# Shaping a nanobody against an integron-associated effector binding protein

A tryptophan, with the largest side chain a protein can offer, sits on a helix at the site studied here. It belongs to the target, an integron-associated effector binding domain-containing protein from a bacterial candidate phylum. The binder is a nanobody. All structures are predicted, and each effect on binding is a model's judgment of the interface, not a measurement.

Target sequence: MKNIISGLFVRTTNENNKASEDLGNLWGEFIQKDLKSEFGENIVSPLVYVVYTNYENDFKKGDYDVYLGFKVKEKTSDFPSIFVEEEKFQIFEFDYNSVEDIAEAWKKIWAMTDLPRKYSFDLEEYDFENKKFKIYISLK

Starting nanobody: QVQLVESGGGLVQAGGSLRLSCAASGFTGAYIGAAWYRQAPGKEREWVAAISYVRGSTKYADSVKGRFTISRDNAKNTVYLQMNSLKPEDTAVYYCYVLAADSYWGQGTQVTVSA

Modelled complex:
Amino acid sequence: MKNIISGLFVRTTNENNKASEDLGNLWGEFIQKDLKSEFGENIVSPLVYVVYTNYENDFKKGDYDVYLGFKVKEKTSDFPSIFVEEEKFQIFEFDYNSVEDIAEAWKKIWAMTDLPRKYSFDLEEYDFENKKFKIYISLK
Amino acid sequence: QVQLVESGGGLVQAGGSLRLSCAASGFTGAYIGAAWYRQAPGKEREWVAAISYVRGSTKYADSVKGRFTISRDNAKNTVYLQMNSLKPEDTAVYYCYVLAADSYWGQGTQVTVSA
Repeated sequence: MKNIISGLFVRTTNENNKASEDLGNLWGEFIQKDLKSEFGENIVSPLVYVVYTNYENDFKKGDYDVYLGFKVKEKTSDFPSIFVEEEKFQIFEFDYNSVEDIAEAWKKIWAMTDLPRKYSFDLEEYDFENKKFKIYISLK
Repeated sequence: QVQLVESGGGLVQAGGSLRLSCAASGFTGAYIGAAWYRQAPGKEREWVAAISYVRGSTKYADSVKGRFTISRDNAKNTVYLQMNSLKPEDTAVYYCYVLAADSYWGQGTQVTVSA
């Protein structure tokens, strides 16, 4: 199954709280640009994705890439796109009631020191219509 | 049925203030964010301000930064644009944009700032 995510891009780090600012700006840009209208029928589902990839190291140290957008039928030259390869994922499911649920979900995952994370692709998948989200963690 | 109810436009003297409101209803899921756009006669529609509910962040166009504030009332699903220190060049039709499962636009409300 092809998994092309197209949308917005930033390279950031968790060091010195840089990611908090950069991801906030990325989501603000997501609202500003009305990507759903831009992509139109190219969108294959209403789900919104955040893709973390190209890690220098792990969640504590180093830079990584972030894509925010939609799964699309085919990439376009106007927007950053990433092909998410098939991976062995551990999937965590959560209710979305507020922004705090996202932070708490990651806090739980980061506390799993025995989780054999691959750091190839990690995804957040948002089903805002049903007030749920999933986090996909790539495993070795 | 999704419904956007805009209000608060009008005529105001330069230096004055207006508060625009956009009440959203009929959504069954989460409200992702909102924005305000404006279109002056003979010009293209331009973005003014945005608020993301996922991260709580706000963004502003340079021309309004420091004068306009976007905010929301979570309980009422209402988005506001507080416009202070208004200038004649702020004269435009202001459109509410709401993103939920789909994207929605309001009908627009006229803001006229007289010299």

Residues are numbered sequentially along each chain, without an antibody numbering scheme. The nanobody's CDR2 loop lies against the target's W27, CDR1 reaches its Y96 and F128, and CDR3 meets its F30, D34 and K36.

Each design changes two binder residues, so neither can take sole credit or blame. The comparison is always with the working design, the best so far, which is initially the starting nanobody.

## Design 1

G to Y at position 29, with S to V at position 52, lowers predicted affinity. In CDR1, the tyrosine only grazes the target's K131. In CDR2, the valine keeps the serine's contact with the target's W27 and adds I31, while the binder's S57 loses its hydrogen bond to the backbone of target G24. These mixed effects offer no clear explanation.

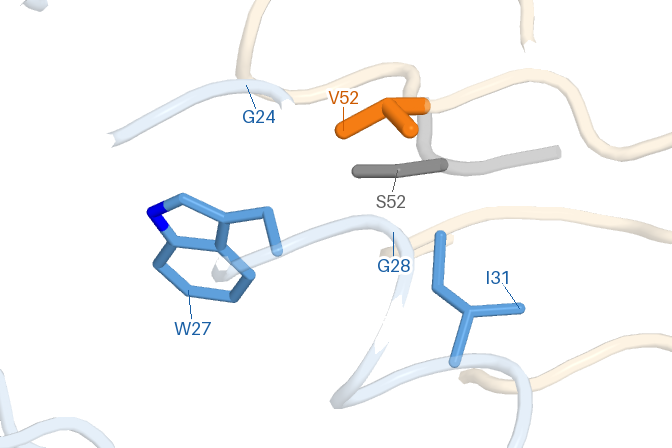
S to V at position 52 near target G24, W27, G28 and I31, with the old side chain gray, the new one orange and target residues blue. Throughout, dashed lines are the polar contacts of just the one model drawn; some don't hold up in repeat predictions, and the text doesn't count them.

## Design 2

With I to P at position 32 and G to Q at position 33, the nanobody ranks far worse. The model cannot place it reliably. In the working design, I32 rests against the target's I31 and F128, and G33 skims I31. Proline may distort CDR1, and glutamine may need more room than glycine leaves.

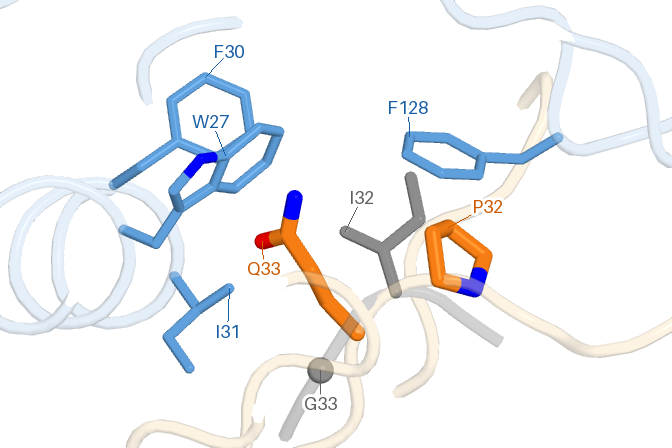
I to P at position 32 and G to Q at position 33, with target W27, F30, I31 and F128.

## Design 3

Changing G to D at position 29 and L to Q at position 99 is predicted to destabilize the complex. The aspartate lies against the target's E129, bringing like charges together. In CDR3, leucine's contact with target F30 gives way to glutamine's with I31. A polar amide probably suits this hydrophobic patch less well.

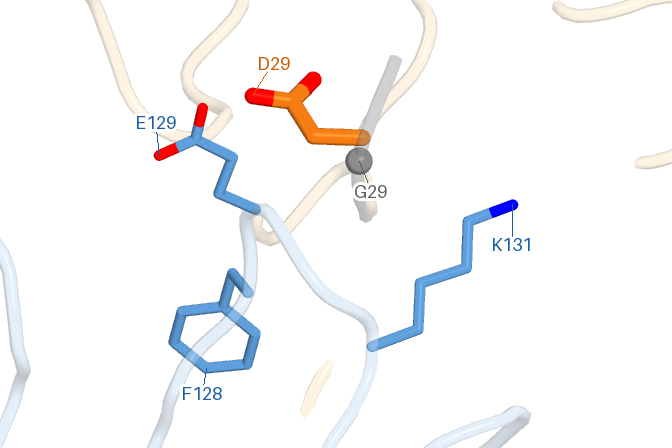
G to D at position 29, beside target F128, E129 and K131.

## Design 4

This design carries G to D at position 33 and S to R at position 52, and it ranks much lower. Its placement is uncertain. The original small residues sit by the target's I31 and W27, respectively, where larger, charged groups may be hard to bury.

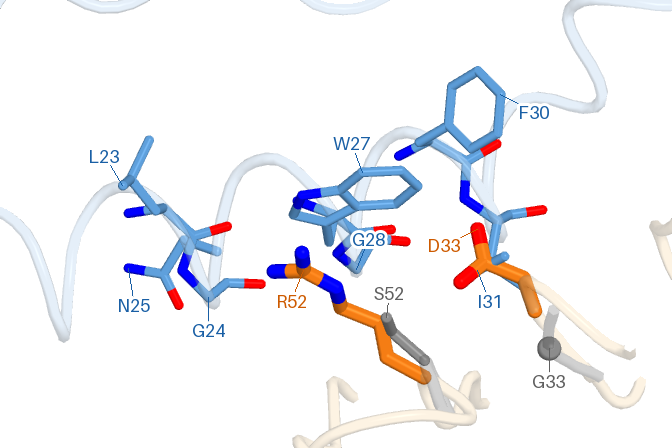
S to R at position 52 and G to D at position 33, laid onto the working design's pose near target W27, G28 and I31.

## Design 5

G to D at position 33, now paired with S to E at position 52, gives far lower predicted affinity. Again, no dependable binding arrangement emerges. Opposite charges at position 52 fare alike, so either the shared aspartate or charged bulk beside the target's W27 could be responsible.

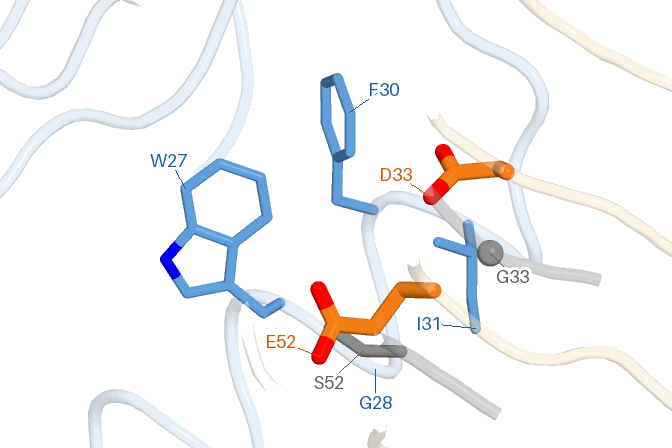
S to E at position 52 and G to D at position 33, with target W27, G28, F30 and I31.

## Design 6

After I to P at position 51 and Y to L at position 97, the binder is predicted to bind much more weakly. Its position on the target is unresolved. Leucine lacks the hydroxyl for Y97's hydrogen bond to target D34. I51 hardly meets the target, but proline there may disturb the strand leading into CDR2.

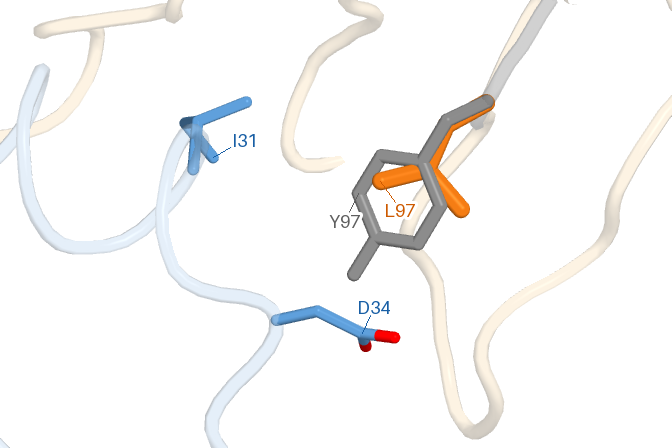
Y to L at position 97, laid onto the working design's pose beside target I31 and D34.

## Design 7

A to H at position 50 and A to Y at position 101 together rank worse. The histidine gives up alanine's contact with target I31, touches G28 and hydrogen-bonds to Q32. The tyrosine keeps a backbone bond to target K36 and adds P46. Meanwhile, the binder's K59 leaves target G28 and E29, a loss that may offset the gains.

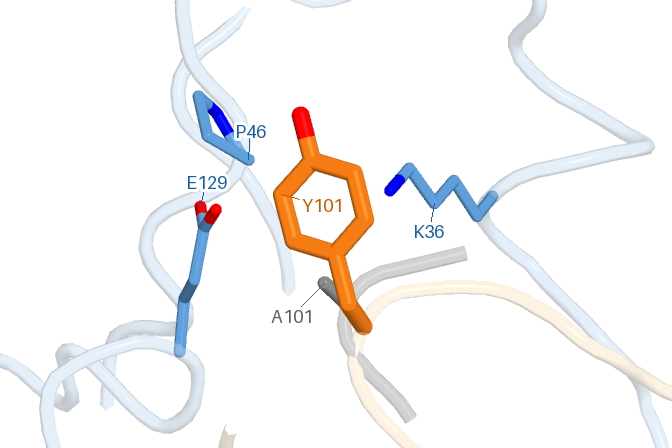
A to Y at position 101, with target K36, P46 and E129.

## Design 8

Changing A to L at position 50 and R to E at position 55 is predicted to stabilize the complex. The leucine lies against the target's G28 and Q32, plausibly filling space over a glycine that has no side chain. The glutamate keeps arginine's contacts with target G24 and W27 but loses L23. Elsewhere, the binder's Y53 gains a backbone hydrogen bond to target Y96, while its Y37 and S57 lose theirs to the helix. This becomes the working design.

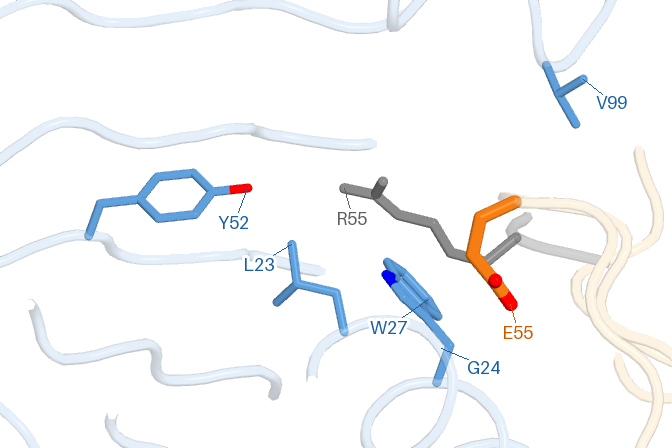
R to E at position 55, among target L23, G24, W27, Y52 and V99.

## Design 9

With V to M at position 54 and L to F at position 99, predicted affinity is much lower. Both keep their target partners: methionine adds Y126 to W27 and F128, and phenylalanine adds D34 to F30 and I31. However, the binder's Y53 loses its bond to target Y96. The extra bulk may shift the loops unfavorably.

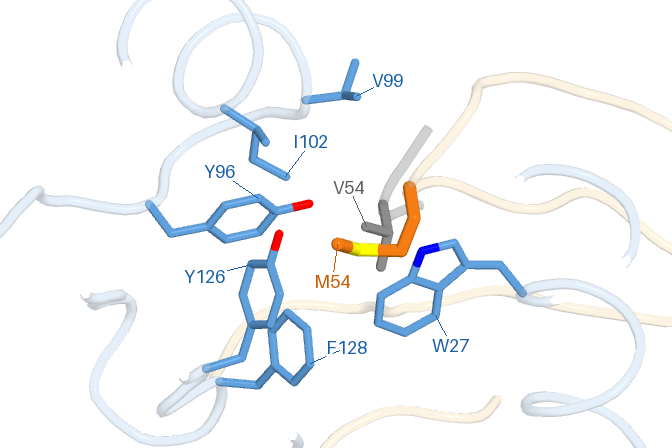
V to M at position 54, surrounded by target W27, Y96, Y126 and F128.

## Design 10

The pair L to V at position 50 and S to P at position 52 ranks lower. Valine touches the target's I31 but loses G28 and Q32, suggesting that it is too short to cover that stretch of helix. Proline only brushes target I31 and may constrain CDR2.

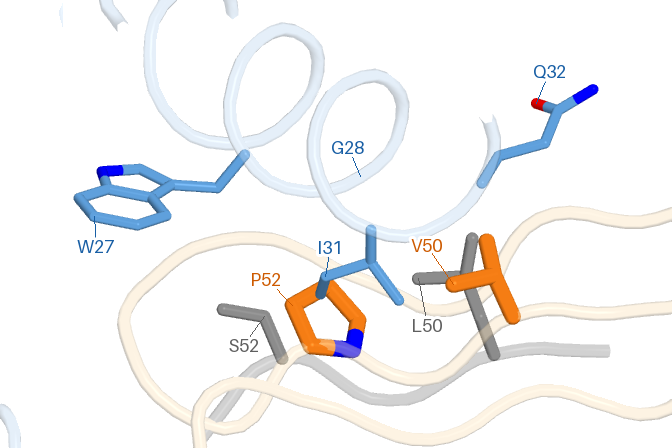
L to V at position 50 and S to P at position 52, facing target W27, G28, I31 and Q32.

## Design 11

V to L at position 54, with Y to V at position 97, is predicted to destabilize the complex severely. The model finds no convincing placement. Leucine may crowd the space by the target's W27 and F128, and valine may fall short of target I31, which Y97 touches in the working design.

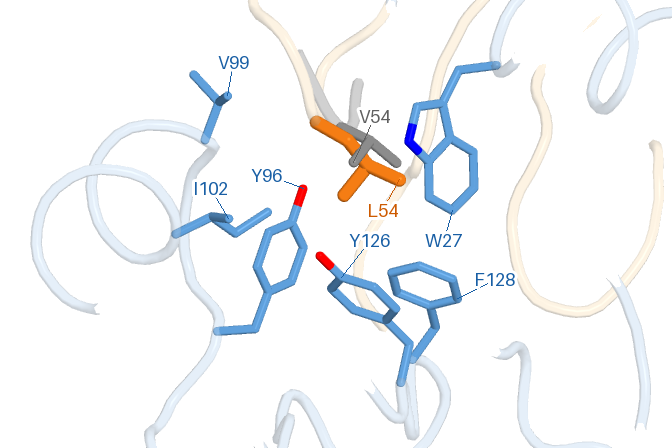
V to L at position 54, near target W27, Y96, Y126 and F128.

## Design 12

With A to Y at position 30 and I to K at position 51, the nanobody is predicted to bind more tightly. Tyrosine keeps alanine's contacts with target Y96 and F128, including a backbone-to-backbone bond with F128. It also reaches N97 and S98 and hydrogen-bonds to the backbone of V99, probably anchoring CDR1 to that target loop. Lysine, like isoleucine before it, makes only glancing contact with target I31. Both changes join the working design.

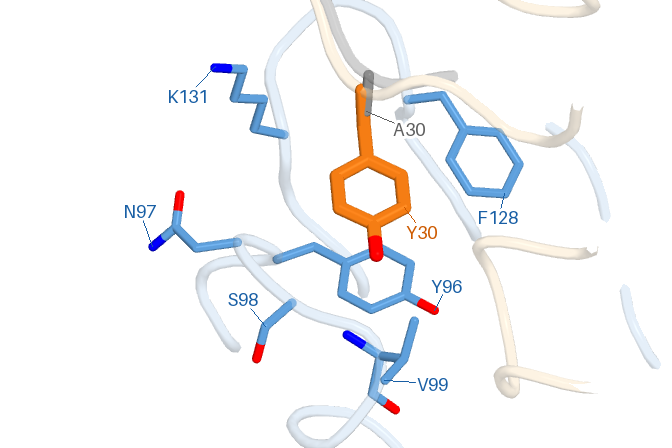
A to Y at position 30, with target Y96, N97, S98, V99 and F128.

## Design 13

Y to V at position 30 and L to A at position 50 rank far worse. Valine touches the target's K131 but loses N97, S98 and the V99 bond, while alanine loses G28 and Q32. The salt bridge between binder D102 and target K36 also disappears. Shortening both side chains likely loosens the fit in two places.

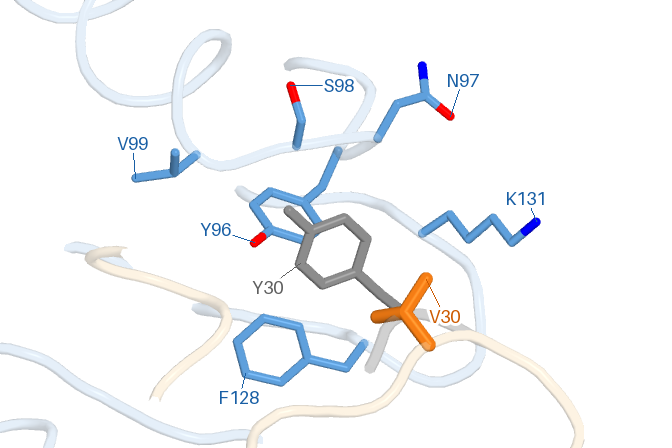
Y to V at position 30, beside target Y96, V99, F128 and K131.

## Design 14

Predicted affinity is lower for Y to A at position 30 combined with E to R at position 55. Arginine gains a salt bridge to the target's E124, a hydrogen bond to its Y52 and contact with its L23. Alanine gives up target N97, S98 and V99, and the arginine's gains apparently do not compensate.

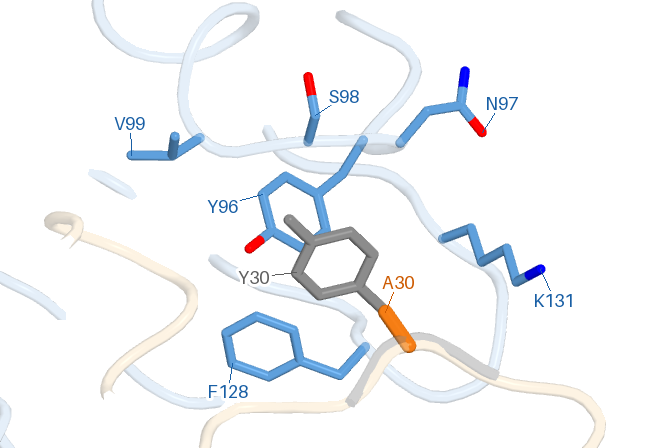
Y to A at position 30, with target Y96, N97, S98, V99 and F128.

## Design 15

Changing Y to F at position 30 and K to Y at position 59 ranks much lower. Y59 hydrogen-bonds to target N25, as lysine does, and adds bonds to the backbone of G24 and N25. F30 keeps target Y96 and F128 but loses N97, S98 and the V99 bond. This suggests that the hydroxyl at position 30 matters, though the change at 59 may contribute.

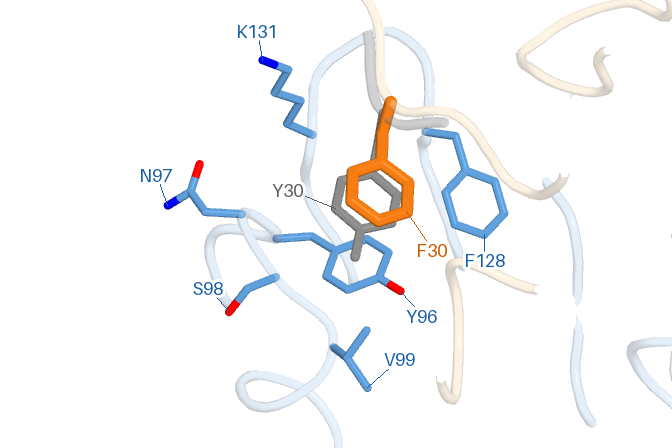
Y to F at position 30, facing target Y96, N97, S98, V99 and F128.

## What this target wants from a binder

Design 12 is the best overall and ranks far higher than the start, with a confidently predicted interface. It carries Y30, L50, K51 and E55.

Final nanobody: QVQLVESGGGLVQAGGSLRLSCAASGFTGYYIGAAWYRQAPGKEREWVALKSYVEGSTKYADSVKGRFTISRDNAKNTVYLQMNSLKPEDTAVYYCYVLAADSYWGQGTQVTVSA

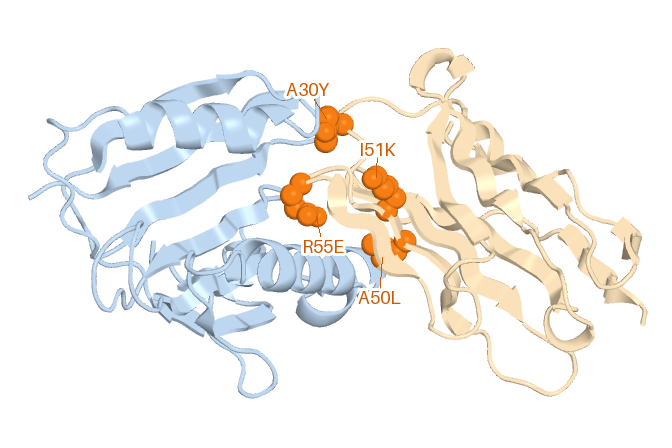
The final complex, with the target pale blue, the binder pale orange and side chains that differ from the start as orange spheres.

The predictions favor tyrosine at binder position 30, with a ring to meet the target's Y96 and F128 and a hydroxyl to reach the backbone of V99. They also favor moderately sized hydrophobic side chains: I32 and V54 against target W27 and F128, L50 across G28, I31 and Q32, and L99 on F30 and I31. The binder's Y97 supplies a ring and a hydrogen bond at target I31. Polar links complete the interface, from binder K59 to target N25 and from A101 and D102 to K36. The separate value of K51 and E55 remains unknown.

Because the changes come in pairs, the cautions are tentative. The predictions favor keeping the binder's G29, G33 and S52 small, and avoiding proline at 32, 51 and 52. They also argue against extra bulk at 54, 99 and 101, a polar residue at 99, and shorter side chains at 30, 50 and 97.